# Notebook: a minibinder against centromere protein K

Target, centromere protein K from Neognathae (possibly one domain of it): MQKVKNDLEMVLSTVQSKNKQLEEDLKREQQWHKEQEQILDALNGIEEETKTQVEQLSKKSLNTRAFHELHNKMLKLKIYKEDLLNALGAFLEEHFPLPEKGGSAKKENSSEKPAVELITLHEILEILINKLMSTPHEPYVTINDSFWPPYIELLLRYGIALRHPEDPNRIRLEAFHM

Starting binder, 78 residues: SLAALLRYNRRVLADVDRVIGEAEALLAEVRAAGDDDDDDERILRRIRRMLRKLARGERSLADGRRSLERFAAELERQ

This is the structural model for those sequences.
Amino acid sequence: MQKVKNDLEMVLSTVQSKNKQLEEDLKREQQWHKEQEQILDALNGIEEETKTQVEQLSKKSLNTRAFHELHNKMLKLKIYKEDLLNALGAFLEEHFPLPEKGGSAKKENSSEKPAVELITLHEILEILINKLMSTPHEPYVTINDSFWPPYIELLLRYGIALRHPEDPNRIRLEAFHM
Amino acid sequence: SLAALLRYNRRVLADVDRVIGEAEALLAEVRAAGDDDDDDERILRRIRRMLRKLARGERSLADGRRSLERFAAELERQ
């Protein structure tokens, strides 16, 4: 009888000790789980920040490429514009024969020698275009000694330029903005 | 006629000059803003629209050149 009571008391003490140890183990597991949750939350925060930084870098790269494409396309268009201007100038000089530019062998009777000062038909057209585009309210350009009169007659005859109604020494490009 | 050819090409050149001026202004605006603007999407849309305008200008210049070449060929036939 006495031995059975002592054995049962020992078993009870062992079980109670195990229960206390299990409670401590549970607390440690709960703390470890809480720490893992905090680490996960921190990693999620890093992930969101990293996604935001990647998006910003991607947008900046797109804008840089687009800026360079715009710049390059603009420069290309400038070159093509100059090519058309030159082709028009060459065409006018070749197919509508004007008195020679830069010196007439048959005009030595003229007392004036402004050969270095004369500008080409292409340059006259550029001056008229630039005046009309930059100052539309004041489109007239005053003819000077650099303007060879036969080029002016050509422009007037074909309706490309108009004289000022009150001052024949001023001309303008015809406005084609119908 | 010659007058028609020159009127057409003058219009093309004037329109192209306007588009180039607009492109230069946009490039200057984007440079001045730097990288601190939260309107990156607006800026990208403006650049894409300008790229379309430049493409139209290029086609217009090509048309102008073809019209010149066609007129020159007709003139040689006479």
């Amino acid at each position: 009888m006495q031995k059975v009571k002592n054995d049962l008391e020992m078993v009870l003490s062992t079980v109670q000790s195990k229960n206390k140890q299990l409670e401590e183990d549970l607390k440690r597991e709960q703390q470890w789980h809480k720490e893992q949750e905090q680490i996960l939350d921190a990693l999620n925060g890093i992930e969101e920040e990293t996604k935001t930084q990647v998006e910003q870098l991607s947008k900046k790269s797109l804008n840089t490429r687009a800026f360079h494409e715009l710049h390059n396309k603009m420069l290309k268009l400038k070159i093509y514009k100059e090519d058309l201007l030159n082709a028009l100038g060459a065409f006018l000089e070749e197919h509508f024969p004007l008195p020679e530019k830069g010196g007439s062998a048959k005009k030595e009777n003229s007392s004036e020698k402004p050969a270095v000062e004369l500008i080409t038909l292409h340059e006259i057209l550029e001056i008229l275009i630039n005046k009309l585009m930059s100052t539309p309210h004041e489109p007239y350009v005053t003819i000077n000694d650099s303007f060879w009169p036969p080029y002016i007659e050509l422009l007037l005859r074909y309706g490309i330029a108009l004289r000022h109604p009150e001052d024949p020494n001023r001309i303008r490009l015809e406005a084609f903005h119908m | 006629s010659l007058a028609a050819l020159l009127r057409y090409n003058r219009r093309v050149l004037a329109d192209v000059d306007r588009v180039i001026g607009e492109a230069e202004a946009l490039l200057a605006e984007v440079r001045a803003a730097g990288d601190d603007d939260d309107d990156d999407e607006r800026i990208l849309r403006r650049i894409r629209r300008m790229l379309r305008k430049l493409a139209r200008g290029e086609r217009s210049l090509a048309d102008g050149r073809r019209s010149l070449e066609r007129f020159a060929a007709e003139l040689e036939r006479q």

The structures and the direction of every binding change below were computed, and no measurement has confirmed them.

## Near target Phe91 and Phe176

Candidate: Leu5 to Gly with Asp40 to Met, both on the binder. Predicted direction for binding to the target: downward. The template, here the starting binder, stayed as it was. Leu5, in helix 1, had packed on target Phe91, and Gly5 held no lasting contact. Asp40, at the start of helix 2, had hydrogen-bonded to target Asn63, while Met40 lay against target Phe91, His95 and Phe96. The whole binder had settled in a different pose, so these contacts are hard to compare one by one. Losing a nonpolar side chain at position 5 may have hurt, but the pair cannot be separated.

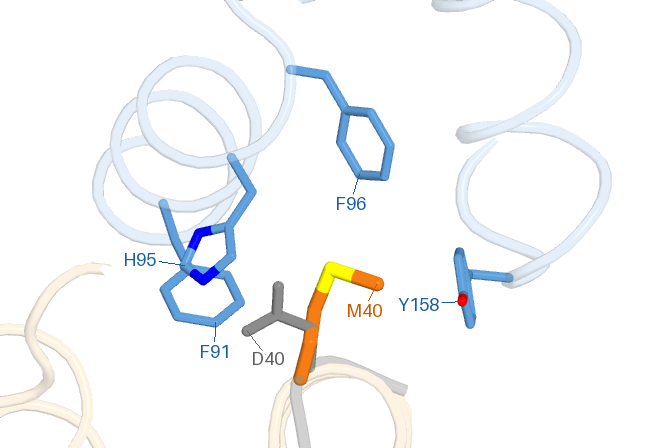
Close-up of Asp40 to Met, with the old side chain in gray, the new one in orange and target residues Phe91, His95, Phe96 and Tyr158 in blue; the old binder is laid onto the new pose. Only one of the repeated predictions is pictured each time, with dashes for its possible hydrogen bonds; the text follows the consensus of the predictions, so the two can differ.

Binding to the target under Arg10 to Val and Leu54 to Ile was predicted to be improved, and both swaps were carried into the template. In helix 1, Arg10 had packed on target Leu173 and hydrogen-bonded to the backbone of target Glu174. Val10 gave up that bond but packed on target Leu125, Ile160, Leu173 and Phe176. In helix 2, Ile54 kept Leu54's contacts with target Lys73 and Met74 and added target Leu77. A likely reason is that nonpolar side chains suit these largely nonpolar neighbors. The two swaps share the credit.

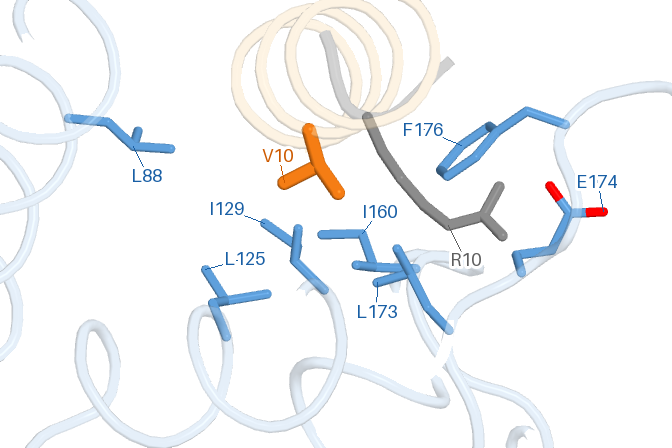
Close-up of Arg10 to Val, with target residues Leu88, Leu125, Ile129, Ile160, Leu173, Glu174 and Phe176.

Entry for Leu2 to Met, near the start of helix 1: relative to the template, binding was predicted to improve, and Met2 was carried forward. Leu2 had touched target Phe91 and Phe96. Met2 kept both and also reached target Tyr158. This swap stood alone, so the gain can be assigned to it. Methionine's longer, flexible, nonpolar side chain probably suits this aromatic cluster. Binder Arg65 lost a hydrogen bond to the backbone of target Asp83, apparently without canceling the benefit.

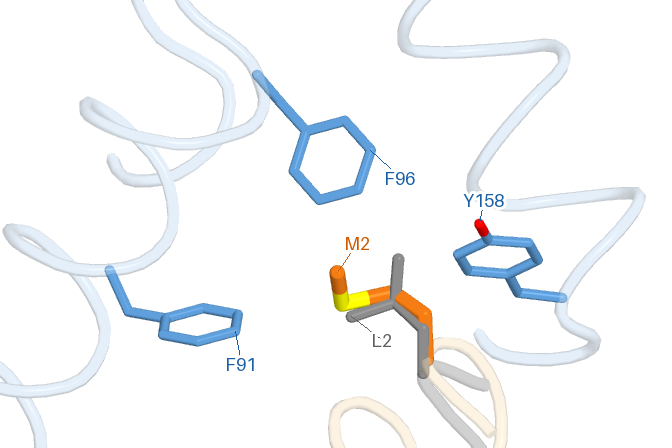
Close-up of Leu2 to Met, with target residues Phe91, Phe96 and Tyr158.

## Near target Met74 and Phe67

The variant with Leu5 to Met and Glu24 to Phe, modelled in complex with the target, was seemingly no different as a binder. The template was kept. Met5 still packed on target Phe91. Glu24, farther along helix 1, had packed on target Met74 and formed a salt bridge with target Lys78; Phe24 kept only the Met74 contact. The nonpolar ring may have made up for the lost charge pairing. Binder Leu6 also lost its contacts with target Phe91 and Phe96, while binder Arg65 and Ala72 gained packing on target Ala87 and Phe91, respectively.

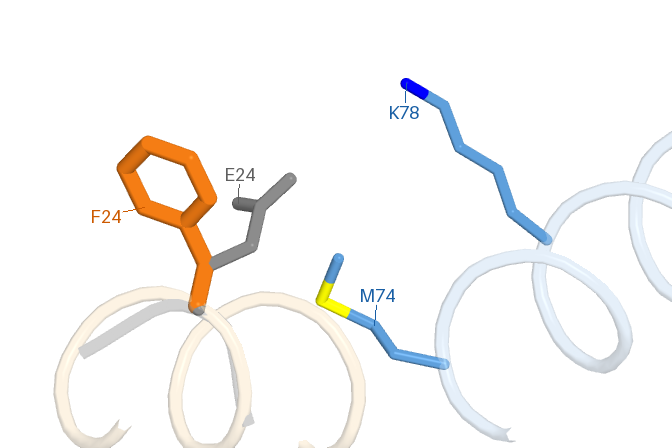
Close-up of Glu24 to Phe, with target residues Met74 and Lys78.

Taken on its own, the variant with Val30 to Ile and Asp40 to Leu was predicted to bind the target about as tightly as the template, which did not change. Ile30, late in helix 1, packed on target Phe67 just as Val30 had. Asp40's packing and side-chain hydrogen bond with target Asn63 gave way to Leu40 packing on target Lys59 and Lys60, with a bond from the binder's own backbone to Asn63. That substitute link may have helped to balance the exchange.

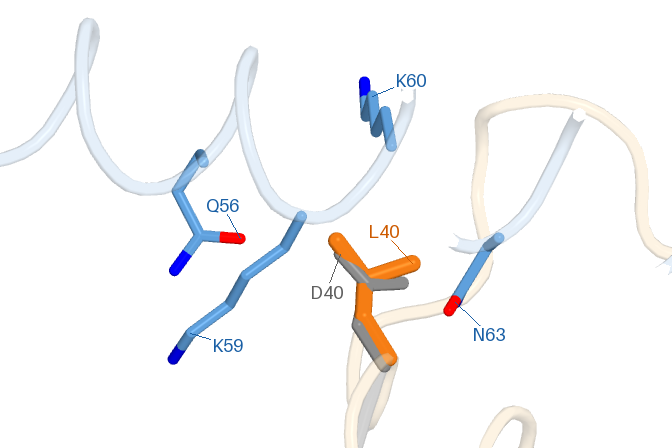
Close-up of Asp40 to Leu, with target residues Gln56, Lys59, Lys60 and Asn63.

Candidate: Ala3 to Gly with Leu27 to Ile, both in helix 1. Predicted direction for binding to the target: none. Neither swap entered the template. Ala3 had packed on target Tyr158, and Gly3 made only fleeting contact. Ile27 held on to target Phe67, Leu70 and His71 but lost Met74. Elsewhere, the backbone of binder Asp40 gained a bond to target Asn63, and binder Ile47 packed on target Phe67. The changes in side-chain size or shape were small, which may be why little shifted overall.

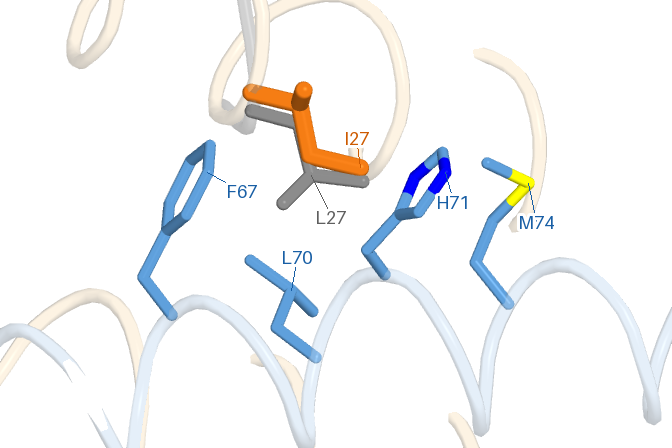
Close-up of Leu27 to Ile, with target residues Phe67, Leu70, His71 and Met74.

## Near target Tyr158, Leu84 and Lys81

Binding to the target under Arg7 to Gln and Leu75 to Thr was predicted to be preserved, and the template stood. In helix 1, Arg7 had packed on target Tyr158, Gly159 and Ile160 and hydrogen-bonded to the backbone of Gly159. Gln7 lost the packing but bonded to the backbone of Tyr158. Near the end of helix 2, Leu75 had only grazed target His95, and Thr75 touched nothing steadily. Glutamine is still polar enough to hydrogen-bond, which may explain why the loss of packing cost so little.

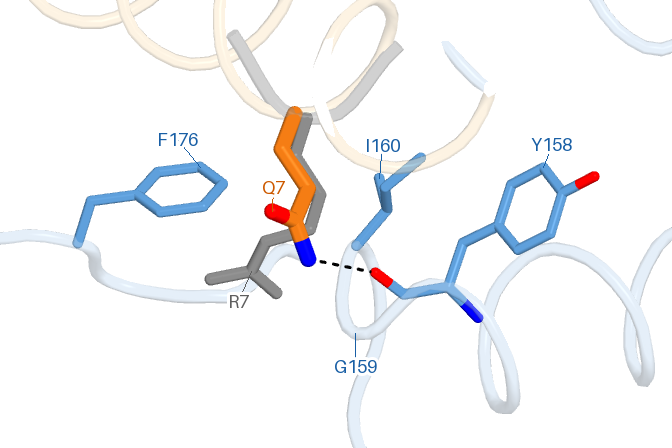
Close-up of Arg7 to Gln, with target residues Tyr158, Gly159, Ile160 and Phe176.

Entry for Arg65 to Asn and Phe71 to Tyr, both in helix 2: relative to the template, binding was predicted to persist roughly unchanged. The template was retained. Arg65 had formed a salt bridge with target Asp83 and packed on target Leu84; Asn65 kept only the packing. Tyr71 still packed on target Phe91, as Phe71 had, plausibly because tyrosine retains the aromatic ring.

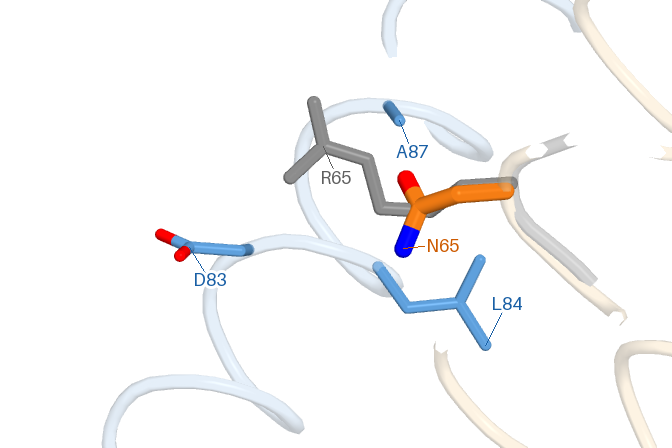
Close-up of Arg65 to Asn, with target residues Asp83, Leu84 and Ala87.

The variant with Asp17 to Val and Arg31 to Ala, modelled in complex with the target, was seemingly no different as a binder, so the template remained. Midway along helix 1, Asp17 had formed a salt bridge with target Lys81 and packed on target Met133. Val17 packed on both and added target Ile129. New nonpolar contact may have offset the lost charge pairing. Ala31, at the far end of the helix, still packed on target Phe67.

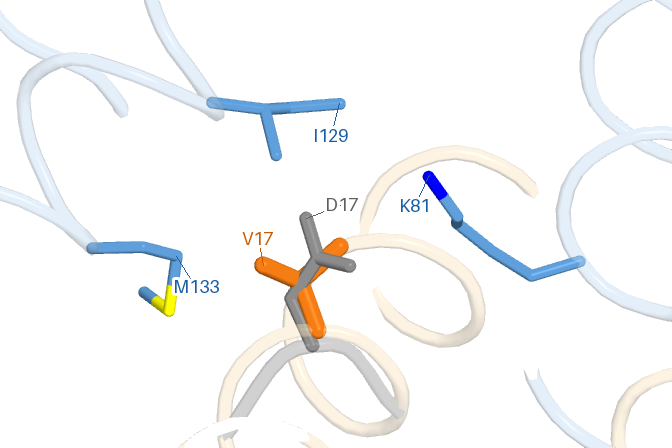
Close-up of Asp17 to Val, with target residues Lys81, Ile129 and Met133.

Taken on its own, the variant with Leu61 to Phe and Leu68 to Met was predicted to bind the target less tightly than the template, and neither swap was kept. Both sit in helix 2. Leu61 had packed on target Tyr80, Lys81 and Leu84, whereas Phe61 kept only Tyr80. Met68 held target Ala87 and Leu88 but lost Phe91. The larger ring at 61 may fit this spot poorly, though either swap could be responsible.

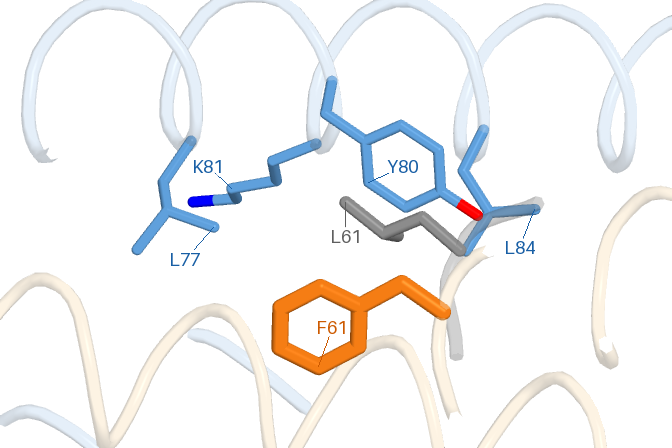
Close-up of Leu61 to Phe, with target residues Leu77, Tyr80, Lys81 and Leu84.

## Near target Lys78, Leu70 and Met133

Candidate: Arg11 to His with Glu24 to Asp, both in helix 1. Predicted direction for binding to the target: none. The template carried on as before. Arg11 had packed on target Phe176, and His11 made no steady contact. Asp24 still packed on target Met74 but lost the salt bridge with target Lys78, probably because its side chain is shorter. The contacts alone do not show why these losses cost so little.

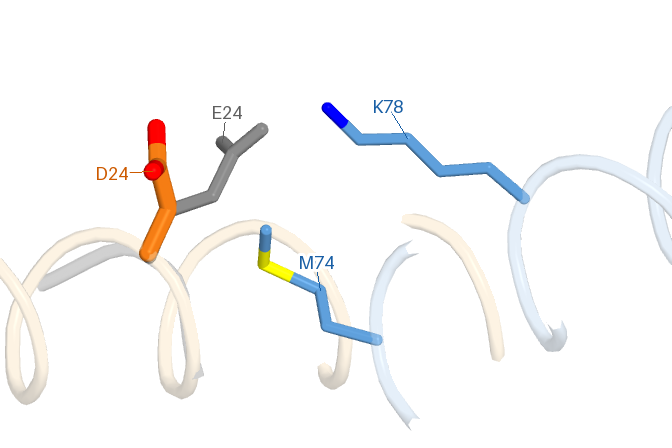
Close-up of Glu24 to Asp, with target residues Met74 and Lys78.

Binding to the target under Arg7 to Glu and Glu24 to Gln was predicted to be impaired, and the template was left alone. Glu7 lost Arg7's contacts with target Tyr158, Gly159 and Ile160, along with its bond to the Gly159 backbone, and packed on target Phe176 instead. Gln24 kept target Met74 but not the salt bridge with Lys78. Since Gln7 had been tolerated, the reversed charge at position 7 is a plausible culprit, but the swap at 24 may have contributed.

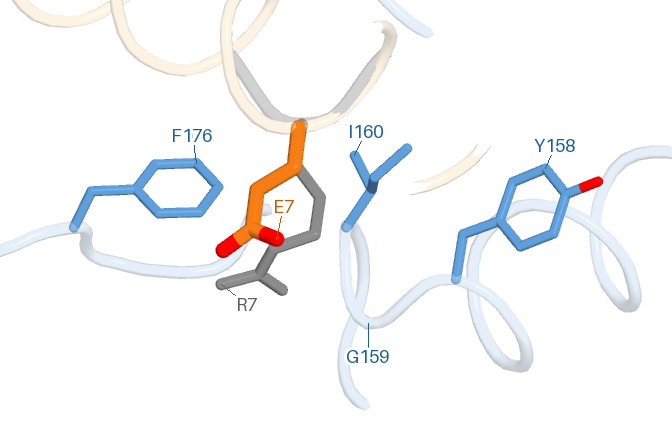
Close-up of Arg7 to Glu, with target residues Tyr158, Gly159, Ile160 and Phe176.

Entry for Arg18 to Gln and Leu51 to Met: relative to the template, binding was predicted to persist roughly unchanged. Neither swap was adopted. In helix 1, residue 18 grazed target Met133 before and after. In helix 2, Met51 packed on target Glu69, Leu70 and Lys73 exactly as Leu51 had. Leucine and methionine are both nonpolar and similar in bulk, which fits the lack of change.

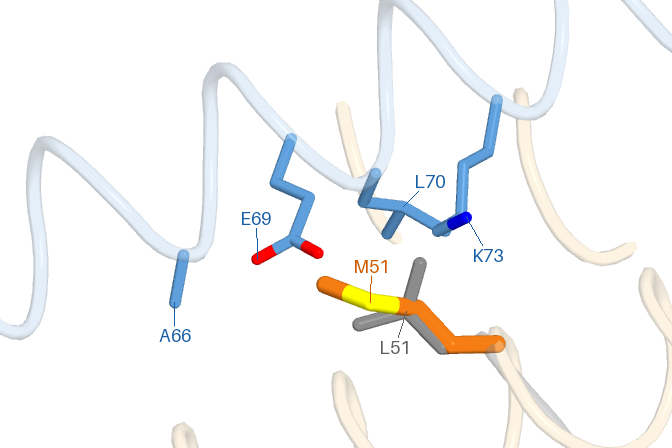
Close-up of Leu51 to Met, with target residues Ala66, Glu69, Leu70 and Lys73.

The Gly21 to Gln variant, modelled in complex with the target, was seemingly no different as a binder, and the template kept its glycine. Gly21, in helix 1, had no steady target contact. The Gln21 side chain hydrogen-bonded to the backbone of target Met133, yet no clear benefit followed. One possible reason is that a polar side chain gives up bonds with water to make such a contact.

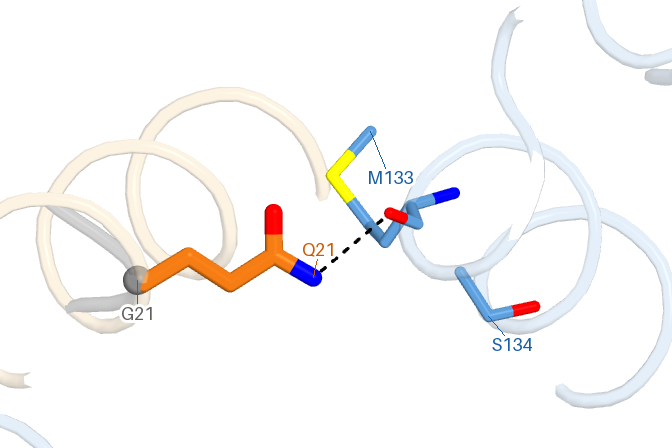
Close-up of Gly21 to Gln, with target residues Met133 and Ser134.

## Near target Phe96 and Phe176

Taken on its own, the variant with Leu6 to Glu and Arg65 to Gln was predicted to bind the target far less tightly than the template, which was retained. In helix 1, Leu6 had packed on target Phe91, Leu92, Phe96 and Tyr158; Glu6 had no steady contact. Gln65 lost the salt bridge with target Asp83 and the packing on Leu84. The binder also took up a different pose. A charged side chain is a poor match for that nonpolar, aromatic cluster, so Glu6 is the likelier cause, though the swaps were not tested apart.

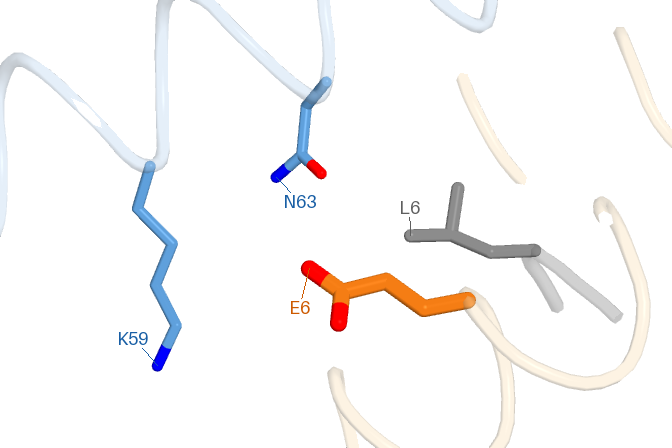
Close-up of Leu6 to Glu, with target residues Lys59 and Asn63; the old binder is laid onto the new pose.

Candidate: Ala14 to Val with Ala23 to Ile, both in helix 1. Predicted direction for binding to the target: upward. Both swaps joined the template. Ala14 had only brushed target Met133 and Leu173, while Val14 packed on target Phe176. Ile23 kept Ala23's contact with target Met74 and added Leu70. Binder Arg18 also gained a hydrogen bond to the backbone of target Ala175, although binder Leu26 lost target Leu70 and binder Ile54 lost target Met74. Larger nonpolar side chains probably covered more of the target's nonpolar surface, but the pair shares the credit.

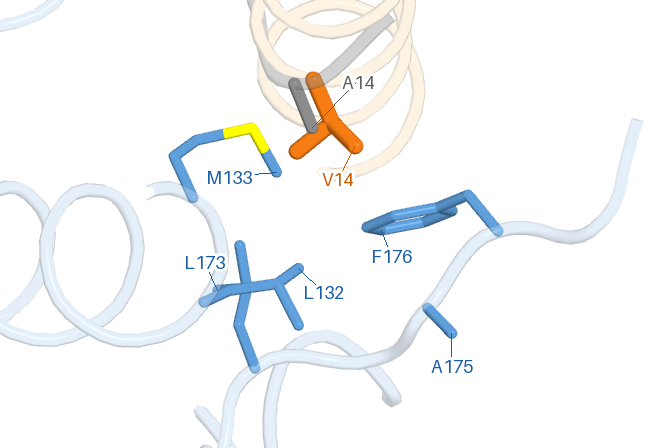
Close-up of Ala14 to Val, with target residues Leu132, Met133, Leu173, Ala175 and Phe176.

## The finished design

That last template was the best overall. It carries Met2, Val10, Val14, Ile23 and Ile54, and it was predicted, with a confident pose, to bind far more tightly than the starting binder.

Final binder: SMAALLRYNVRVLVDVDRVIGEIEALLAEVRAAGDDDDDDERILRRIRRMLRKIARGERSLADGRRSLERFAAELERQ

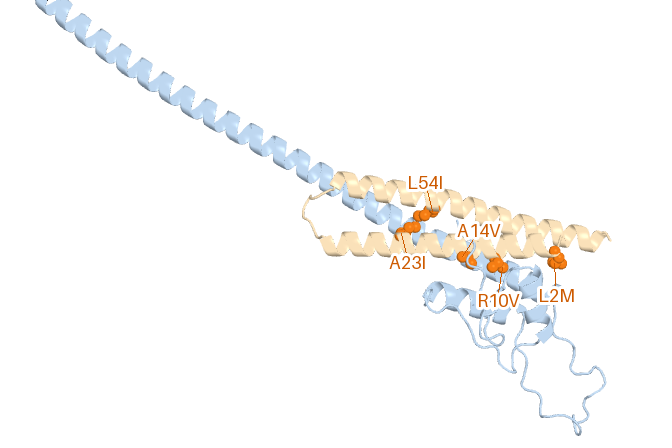
The whole final complex, with the target in pale blue, the binder in pale orange and the side chains that differ from the start as orange spheres.

## What this target wants from a binder

The predictions favor a continuous nonpolar face on helix 1. Positions 2, 5 and 6 meet target Phe91, with 2 and 6 also reaching Phe96 and Tyr158. Methionine at 2 has the clearest support, since it was tested alone. Leucine or methionine serves at 5. Position 6 should stay nonpolar: glutamate there came with the largest predicted loss, though alongside a second swap.

Farther along, valine at 10 and 14 suits the surface around target Phe176, and isoleucine at 23 suits Leu70 and Met74. Each arrived with a partner, so its own share is unknown. Leucine or isoleucine at 27, and valine or isoleucine at 30, keep hold of target Phe67.

On helix 2, leucine looks the safer choice at 61 and 68, isoleucine is favored at 54 with shared credit, 51 accepts leucine or methionine, and 71 accepts phenylalanine or tyrosine.

Charged and polar contacts appear more negotiable. Position 17 tolerated losing its salt bridge when valine replaced aspartate. Position 24 tolerated phenylalanine or aspartate, and position 65 tolerated asparagine; glutamine at either appeared only in weaker pairs. Position 7 accepts arginine or glutamine, but glutamate is best avoided. An added hydrogen bond, as at 21, is no guarantee of tighter predicted binding.

The main things to avoid are a charge buried among the target's aromatic residues and the loss of nonpolar side chains that already pack well.